# Mutating a nanobody against a Methanosarcina DUF5348 protein

The site on this DUF5348 domain-containing protein from Methanosarcina mixes greasy strand residues with an exposed aspartate and loops rich in serine and glycine. A binder has to cover the nonpolar surface without stranding the polar groups beside it. All structures and binding outcomes here are computational estimates, and none has been measured.

Target sequence: MKRKFQSGNDYLVLYDCGTAFLRYGNSSPVKCDYYECGDFITIRLGGDTMQMRIEEGGISSFTGDRWEEIYPFDIAA

Starting nanobody: QVQLVESGGGLVQAGGSLRLSCAASGSTDGILAMGWYRQAPGKQRELVATIFFTGSIAYADSVKGRFTISRDNAKNTVYLQMNSLKPEDTAVYYCRHSVAEGLRAVEYWGQGTQVTVSS

The predicted pose of the binder on its target:
């Protein structure tokens, strides 16, 4: 299973194996690790660890910027 | 390629304040984190503060309440306001950025700026 969260051209894709891909800004996607605990997704980017809050229909940043979940009918297959 | 230029270090008396700045130039698309580390003589480099692209902020316990990190994303610049300085804050302060390059987050470091707090 995979889940995708998007805000404009930025996205976070989560795979069941604990692998994620993050695209922020104009860069290519970055492969990173993640895990879920309680109401948070924790993302490991090299030596950094950051969290995003899980909400209904999406996730949000610390500043409250919302990334909407892209549902299965929006993802081919 | 990202180049980081620090400024704002110096000599200050205990209880004083300094403001550090770090400007990023070059290929600055995809900056994921901006922050500051410090290294005192004979000690290992330690985190001082980091601000992530999400707006999340992490501080070392030793600086909470005294130091404030902020950013200007339009200028790719990160700031560290250091208040209530103590002699134990004496160190070389390094700017650090984490930048998306290819499929990896790559770290870039500045040259360091000396902060000396006299009693």
């Amino acid at each position: 299973m995979k889940r995708k969260f998007q805000s404009g051209n930025d996205y976070l894709v989560l795979y069941d194996c604990g692998t994620a891909f993050l695209r922020y800004g104009n860069s290519s996607p970055v492969k990173c690790d993640y895990y879920e605990c309680g109401d948070f997704i924790t993302i490991r980017l090299g030596g950094d660890t950051m969290q995003m809050r899980i909400e209904e229909g999406g996730i949000s940043s610390f500043t409250g910027d919302r990334w909407e979940e892209i549902y299965p009918f929006d993802i081919a297959a | 390629q990202v180049q980081l230029v620090e400024s704002g270090g110096g000599l200050v008396q205990a209880g004083g304040s300094l403001r550090l700045s770090c400007a990023a130039s070059g290929s600055t698309d995809g900056i994921l984190a901006m922050g500051w580390y410090r290294q005192a003589p004979g000690k290992q480099r330690e985190l001082v503060a980091t601000i992530f692209f999400t707006g999340s902020i992490a501080y070392a316990d030793s600086v909470k309440g005294r130091f404030t990190i902020s950013r200007d994303n339009a200028k790719n610049t990160v700031y560290l306001q250091m208040n209530s300085l103590k002699p134990e804050d004496t160190a070389v302060y390094y700017c650090r950025h984490s930048v998306a390059e290819g499929l990896r987050a790559v770290e870039y470091w500045g040259q360091g700026t000396q902060v000396t707090v006299s009693s």

Numbering runs sequentially along each chain, with no antibody scheme. Every mutation is in the nanobody, and each step is compared with the parent, the best design up to that point.

## Step 1: L32R + G55N

Predicted affinity is lower. In the parent, L32 of CDR1 rests against target Y24 and L45, while G55 of CDR2 only grazes target F62 and T63. A charge may suit that nonpolar patch poorly, but the variant has no reliable pose to confirm it.

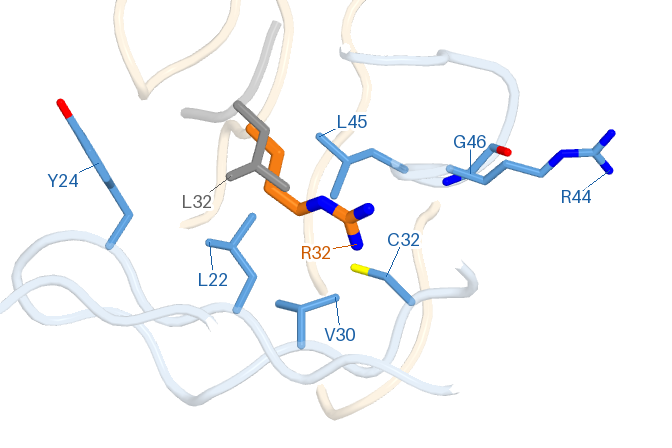
L32R near target Y24, V30 and L45, with the old side chain gray, the new one orange and target residues blue. These views use one predicted model apiece and draw its polar contacts as dashes; some don't hold up in repeat predictions, and the text doesn't count them.

## Step 2: F52L + R96L

Predicted binding is much weaker. The pair removes a CDR2 ring lying across target D48, T49 and M50, and a CDR3 salt bridge to D48. Either loss could matter, and the variant cannot be placed with confidence.

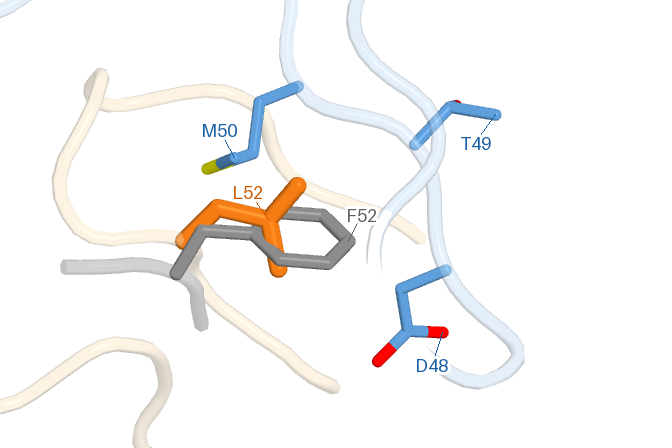
F52L beside target D48, T49 and M50.

## Step 3: S98E

This CDR3 mutation is expected to hurt. S98 sits at the edge of target D48, so a glutamate would plausibly repel that carboxylate, though the new pose is uncertain.

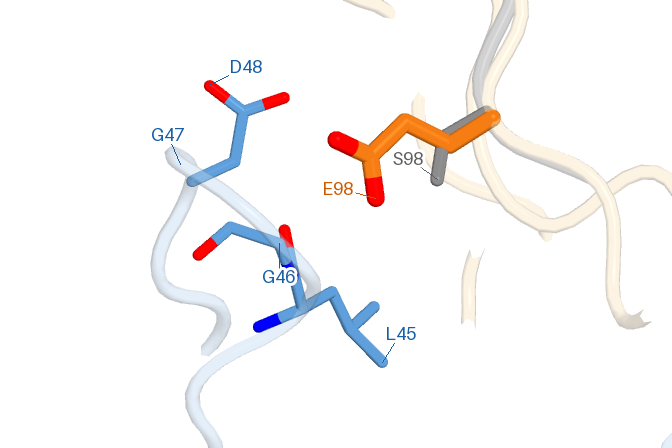
S98E near target L45, G46, G47 and D48.

## Step 4: L32V + A105G

The pair is predicted to be harmful. L32 and CDR3's A105 both touch target L45, and L32 also reaches Y24. Shortening them probably uncovers this patch, but no dependable pose emerges.

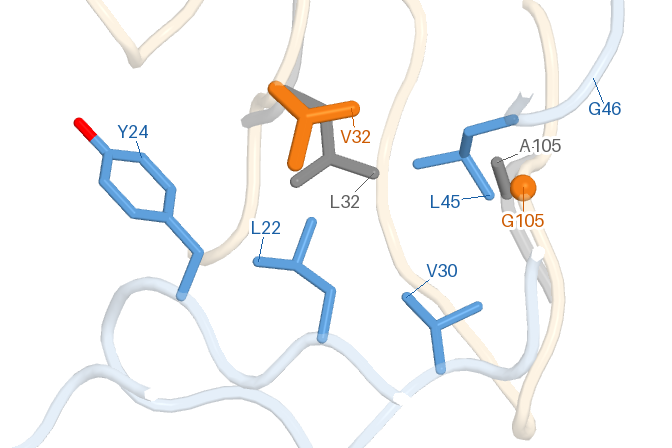
L32V and A105G around target Y24, V30 and L45.

## Step 5: S56F + S98N

Predicted affinity is higher, and this variant becomes the parent. In CDR2, S56 only brushes target Q51 and F62, whereas F56 lies against both and against M50. N98 hydrogen-bonds to target D48 and the L45 backbone, which a neutral amide can do without repulsion. Either mutation may be responsible. Elsewhere, binder T54 gains contact with M50 but loses its backbone bond to F62, and binder L32 slips off L45.

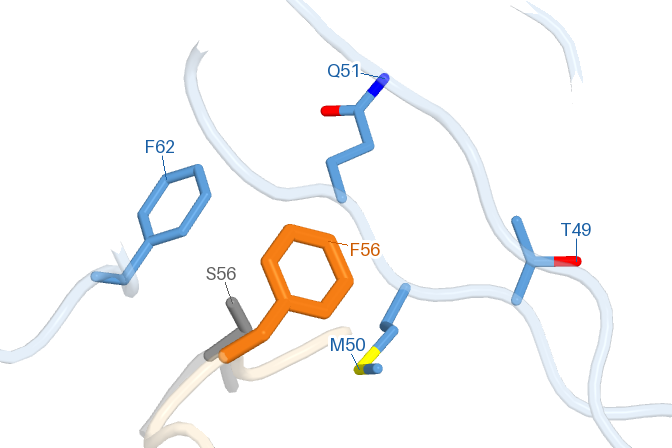
S56F beside target M50, Q51 and F62.

## Step 6: G55D + N98I

Predicted binding is stronger, so both mutations carry forward. D55 only skims target T63. I98 trades the asparagine's hydrogen bonds for nonpolar contact with target L45, which binder L32 also regains. Binder Y37, in the framework, and T50 now hydrogen-bond to target D48, perhaps freeing position 98 to be hydrophobic. The two mutations' shares remain unresolved.

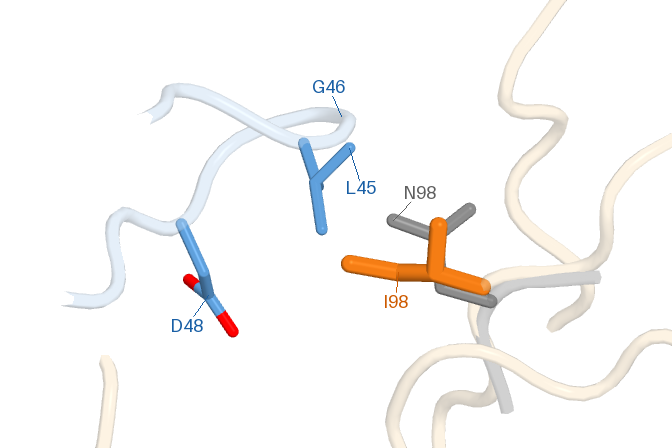
N98I beside target L45, G46 and D48.

## Step 7: G30N + F56T

Together these are expected to hurt. In CDR1, G30 hardly meets target S27, while N30 leans on it and hydrogen-bonds to the N26 and S27 backbone. T56 touches target F62 but gives up the ring's contacts with M50 and Q51. That loss may outweigh the new bonds.

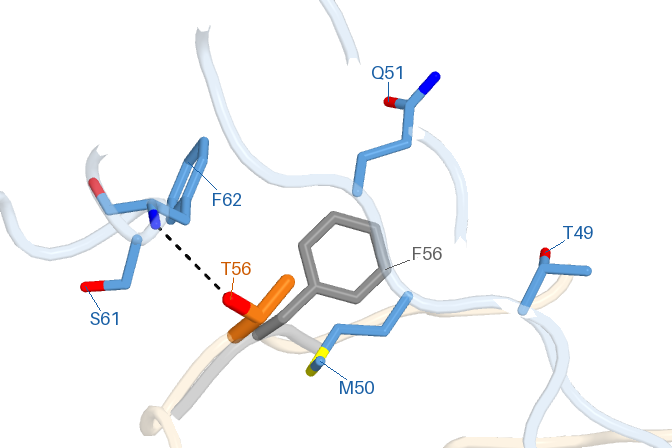
F56T near target M50, Q51 and F62.

## Step 8: F56M + R96Y

Predicted affinity is far lower. M56 keeps the contacts with target M50 and Q51. Y96 touches and hydrogen-bonds to target D48 but cannot replace the arginine's salt bridge, and binder T50 loses its close fit against D48. The missing charge is the likelier cause, though it is not tested alone.

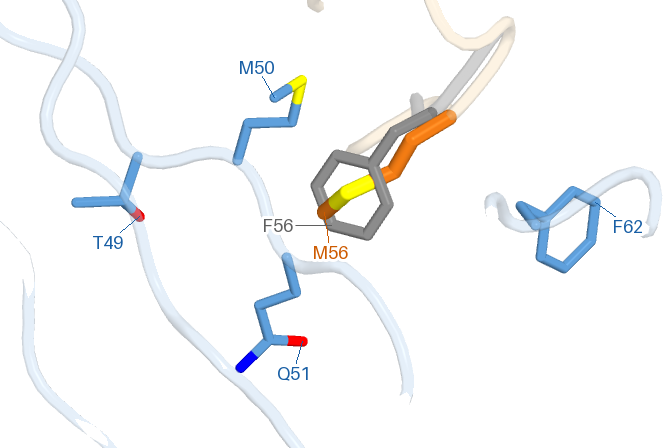
F56M beside target M50, Q51 and F62.

## Step 9: G30S

The mutation is predicted to be harmless, with no clear gain, and the parent stays. Serine, like glycine, makes only glancing contact with target S27.

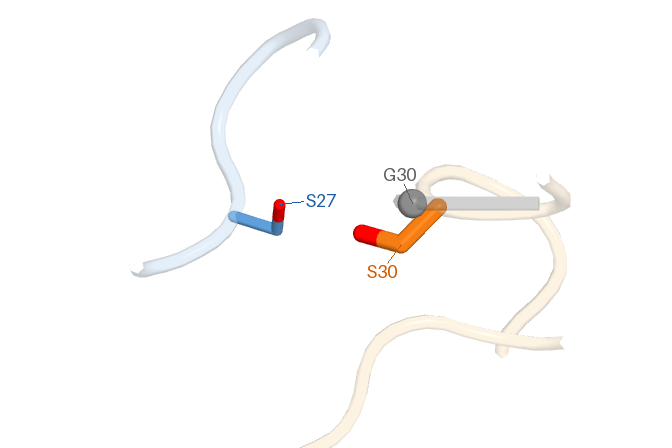
G30S next to target S27.

## Step 10: A100I

Predicted binding is much weaker. A100 in CDR3 lies just within reach of target S27, S28 and V30. A branched side chain may not fit there, although the pose is too uncertain to show a clash.

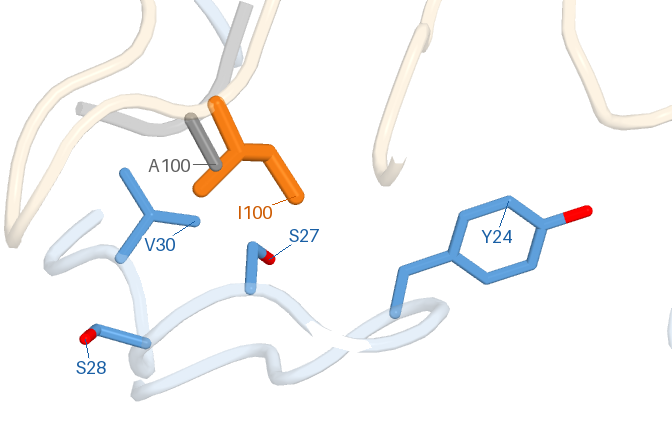
A100I near target Y24, S27, S28 and V30.

## Step 11: D29Q + I31D

This CDR1 pair is predicted to be harmful. Position 29 has no consistent target contact before or after, and position 31 stays at the fringe of target Y24. The contacts do not explain the decline.

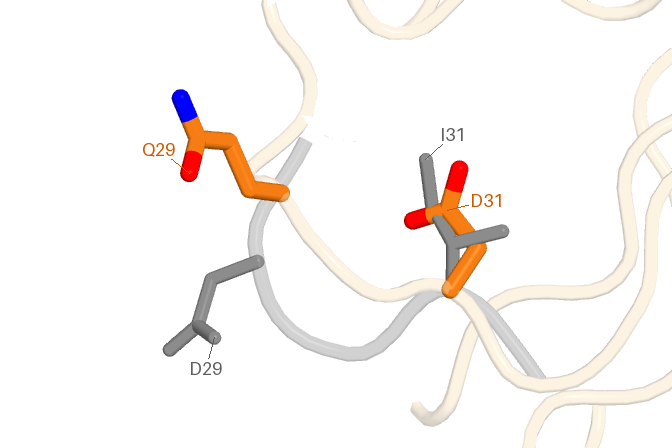
D29Q and I31D, with the old binder laid onto the new pose and no target residue close enough to draw.

## Step 12: F56L + A105H

Predicted affinity is lower. L56 retains target M50 and Q51 and adds F62. Where A105 makes only light contact, H105 presses on target L45 and hydrogen-bonds to the G46 backbone. However, binder G102 loses its bond to target S28, binder L103 leaves P29, and binder D55 comes near the like-charged target D65. The local gains may come at the cost of CDR3's wider fit.

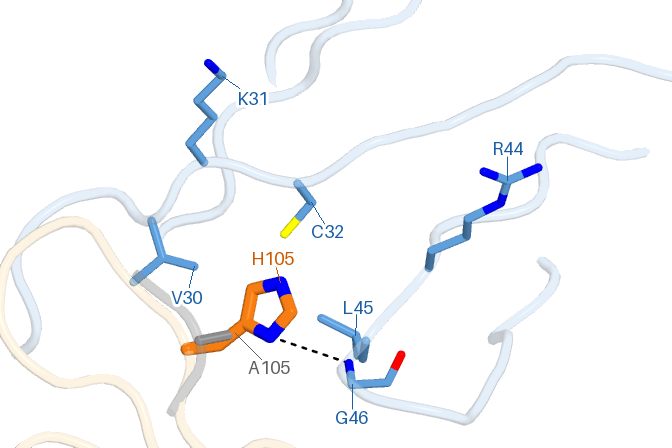
A105H beside target V30, L45 and G46.

## Step 13: F53R + L103I

The pair is expected to hurt badly. F53 in CDR2 nestles among target L22, Y24, M50 and W67, and arginine keeps only Y24. I103 in CDR3 preserves the backbone bond to target K31 but loses P29. Despite new contacts elsewhere, swapping a ring for a charge in a hydrophobic cluster is the more plausible cause.

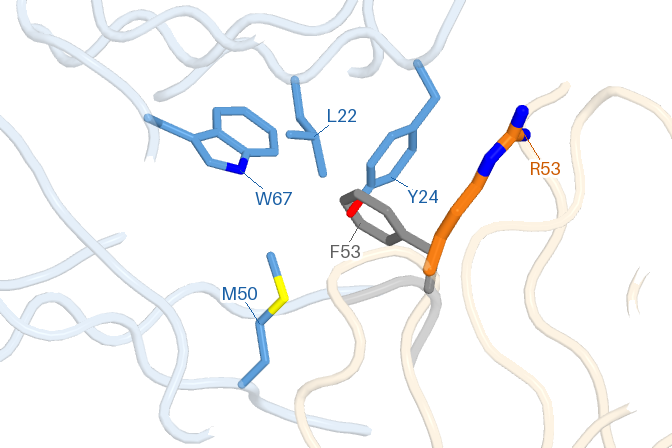
F53R among target L22, Y24, M50 and W67.

## Step 14: L32Y

This mutation is predicted to be helpful and joins the parent. Y32 keeps the leucine's contacts with target Y24 and L45, extends to L22, R23, S27 and V30, and hydrogen-bonds to the backbone of L22, Y24 and S28. A neutral ring with a polar tip seems to suit a greasy pocket edged with backbone, consistent with the poorer variants carrying arginine or valine. The gain comes despite binder F53 leaving target M50 and binder G102 losing its bond to S28.

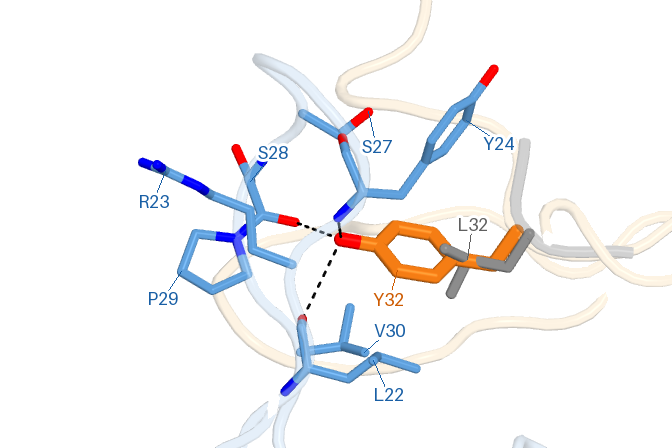
L32Y among target L22, R23, Y24, S27, S28 and V30.

## Step 15: T54Y

Predicted binding is far weaker. T54 in CDR2 sits against target M50, where there may be no room for another ring. With no trustworthy pose, crowding remains an inference.

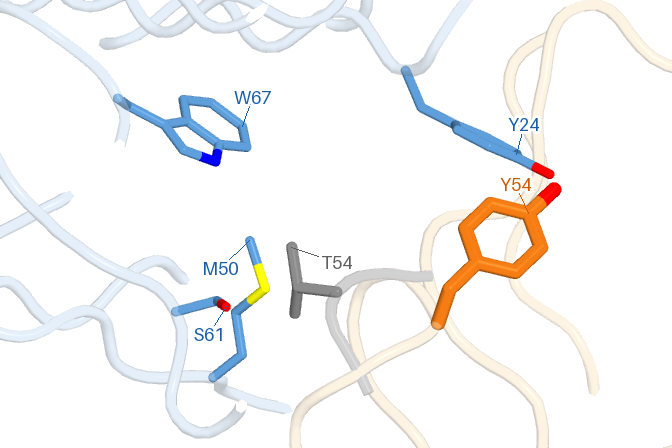
T54Y, laid onto the earlier design's pose, near target Y24, M50, S61 and W67.

## Step 16: I31K

Predicted affinity is much lower. Both side chains only graze target Y24, and lysine also brushes S27. CDR2 contacts shift: T54 loses target M50, F56 loses Q51, and F53 regains M50. Since both charged replacements appear in poorer variants, I31 may support the binder's loop shape indirectly.

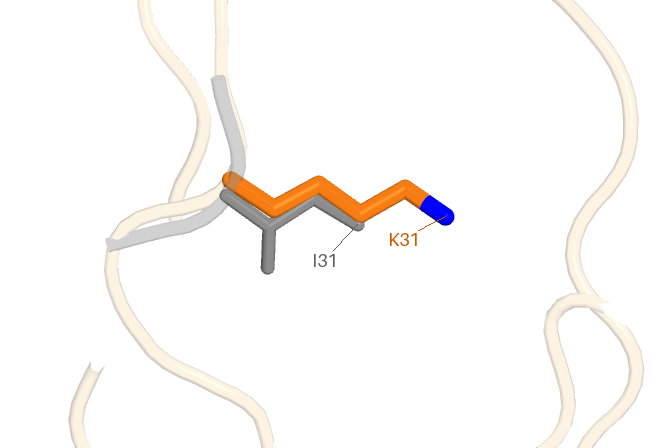
I31K, with no target residue close enough to draw.

## Step 17: F52T + A100L

These are predicted to be very harmful. Threonine is too small to match F52's reach over target L45, D48, T49 and M50, and leucine adds bulk where A100 now meets target S28. The binding geometry is unresolved, but A100I suggests that bulk at 100 could be enough.

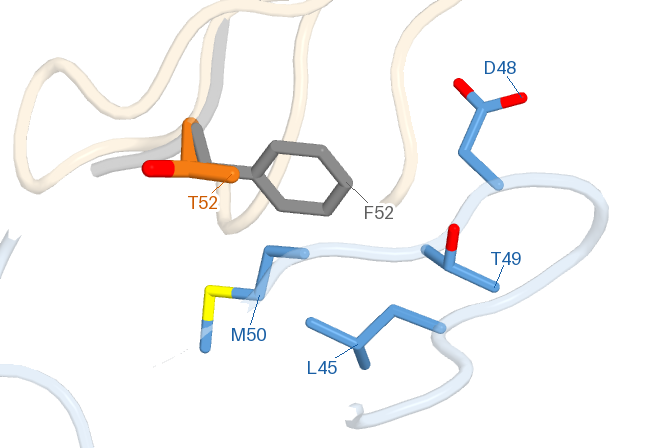
F52T, laid onto the earlier design's pose, near target L45, D48, T49 and M50.

## Step 18: T50S + I98E

The combination is expected to hurt greatly. T50 in CDR2 touches and hydrogen-bonds to target D48, and serine drops its methyl group. E98 replaces the hydrophobic contact with target L45 by a charge near D48. No pose is convincing, but the result echoes S98E.

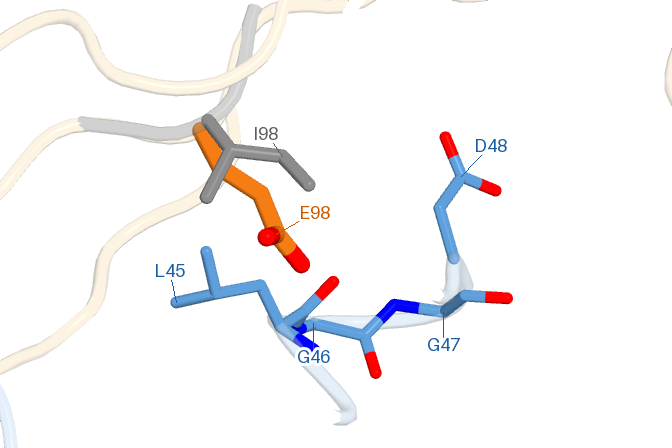
I98E, laid onto the earlier design's pose, near target L45, G46, G47 and D48.

## The resulting design

The best design comes from step 14 and carries L32Y + G55D + S56F + S98I. Its predicted binding is far stronger than the starting nanobody's, and its modelled interface is moderately confident.

Final nanobody: QVQLVESGGGLVQAGGSLRLSCAASGSTDGIYAMGWYRQAPGKQRELVATIFFTDFIAYADSVKGRFTISRDNAKNTVYLQMNSLKPEDTAVYYCRHIVAEGLRAVEYWGQGTQVTVSS

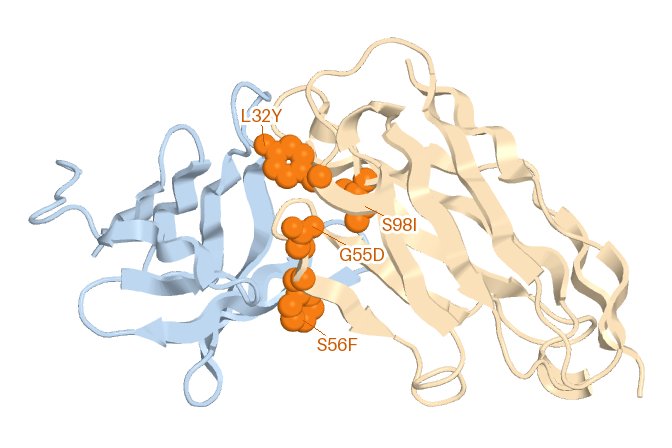
The whole final complex, with the target pale blue, the binder pale orange and side chains that differ from the start as orange spheres.

## What this target wants

The predictions favor aromatic cover for the target's nonpolar surface. Binder Y32, the only gain isolated by a single mutation, spans target L22, Y24, V30 and L45 while bonding to nearby backbone. Phenylalanines at binder 52, 53 and 56 cover the stretch from L45 to Q51, along with L22, Y24, F62 and W67, though each is changed only in paired mutations.

Around target D48, the favored arrangement is a positive charge from binder R96, hydrogen bonds from Y37 and T50, and an uncharged residue at 98, where isoleucine meets target L45. Binder L103 holds target P29 and bonds through its backbone to K31.

The predictions argue against an acid at binder 98, a charge at 31 and added bulk at 54 or 100. Paired mutations also caution against arginine at 32 or 53 and against giving up R96. Extra hydrogen bonds alone do not ensure higher predicted affinity when established contacts are lost along the way.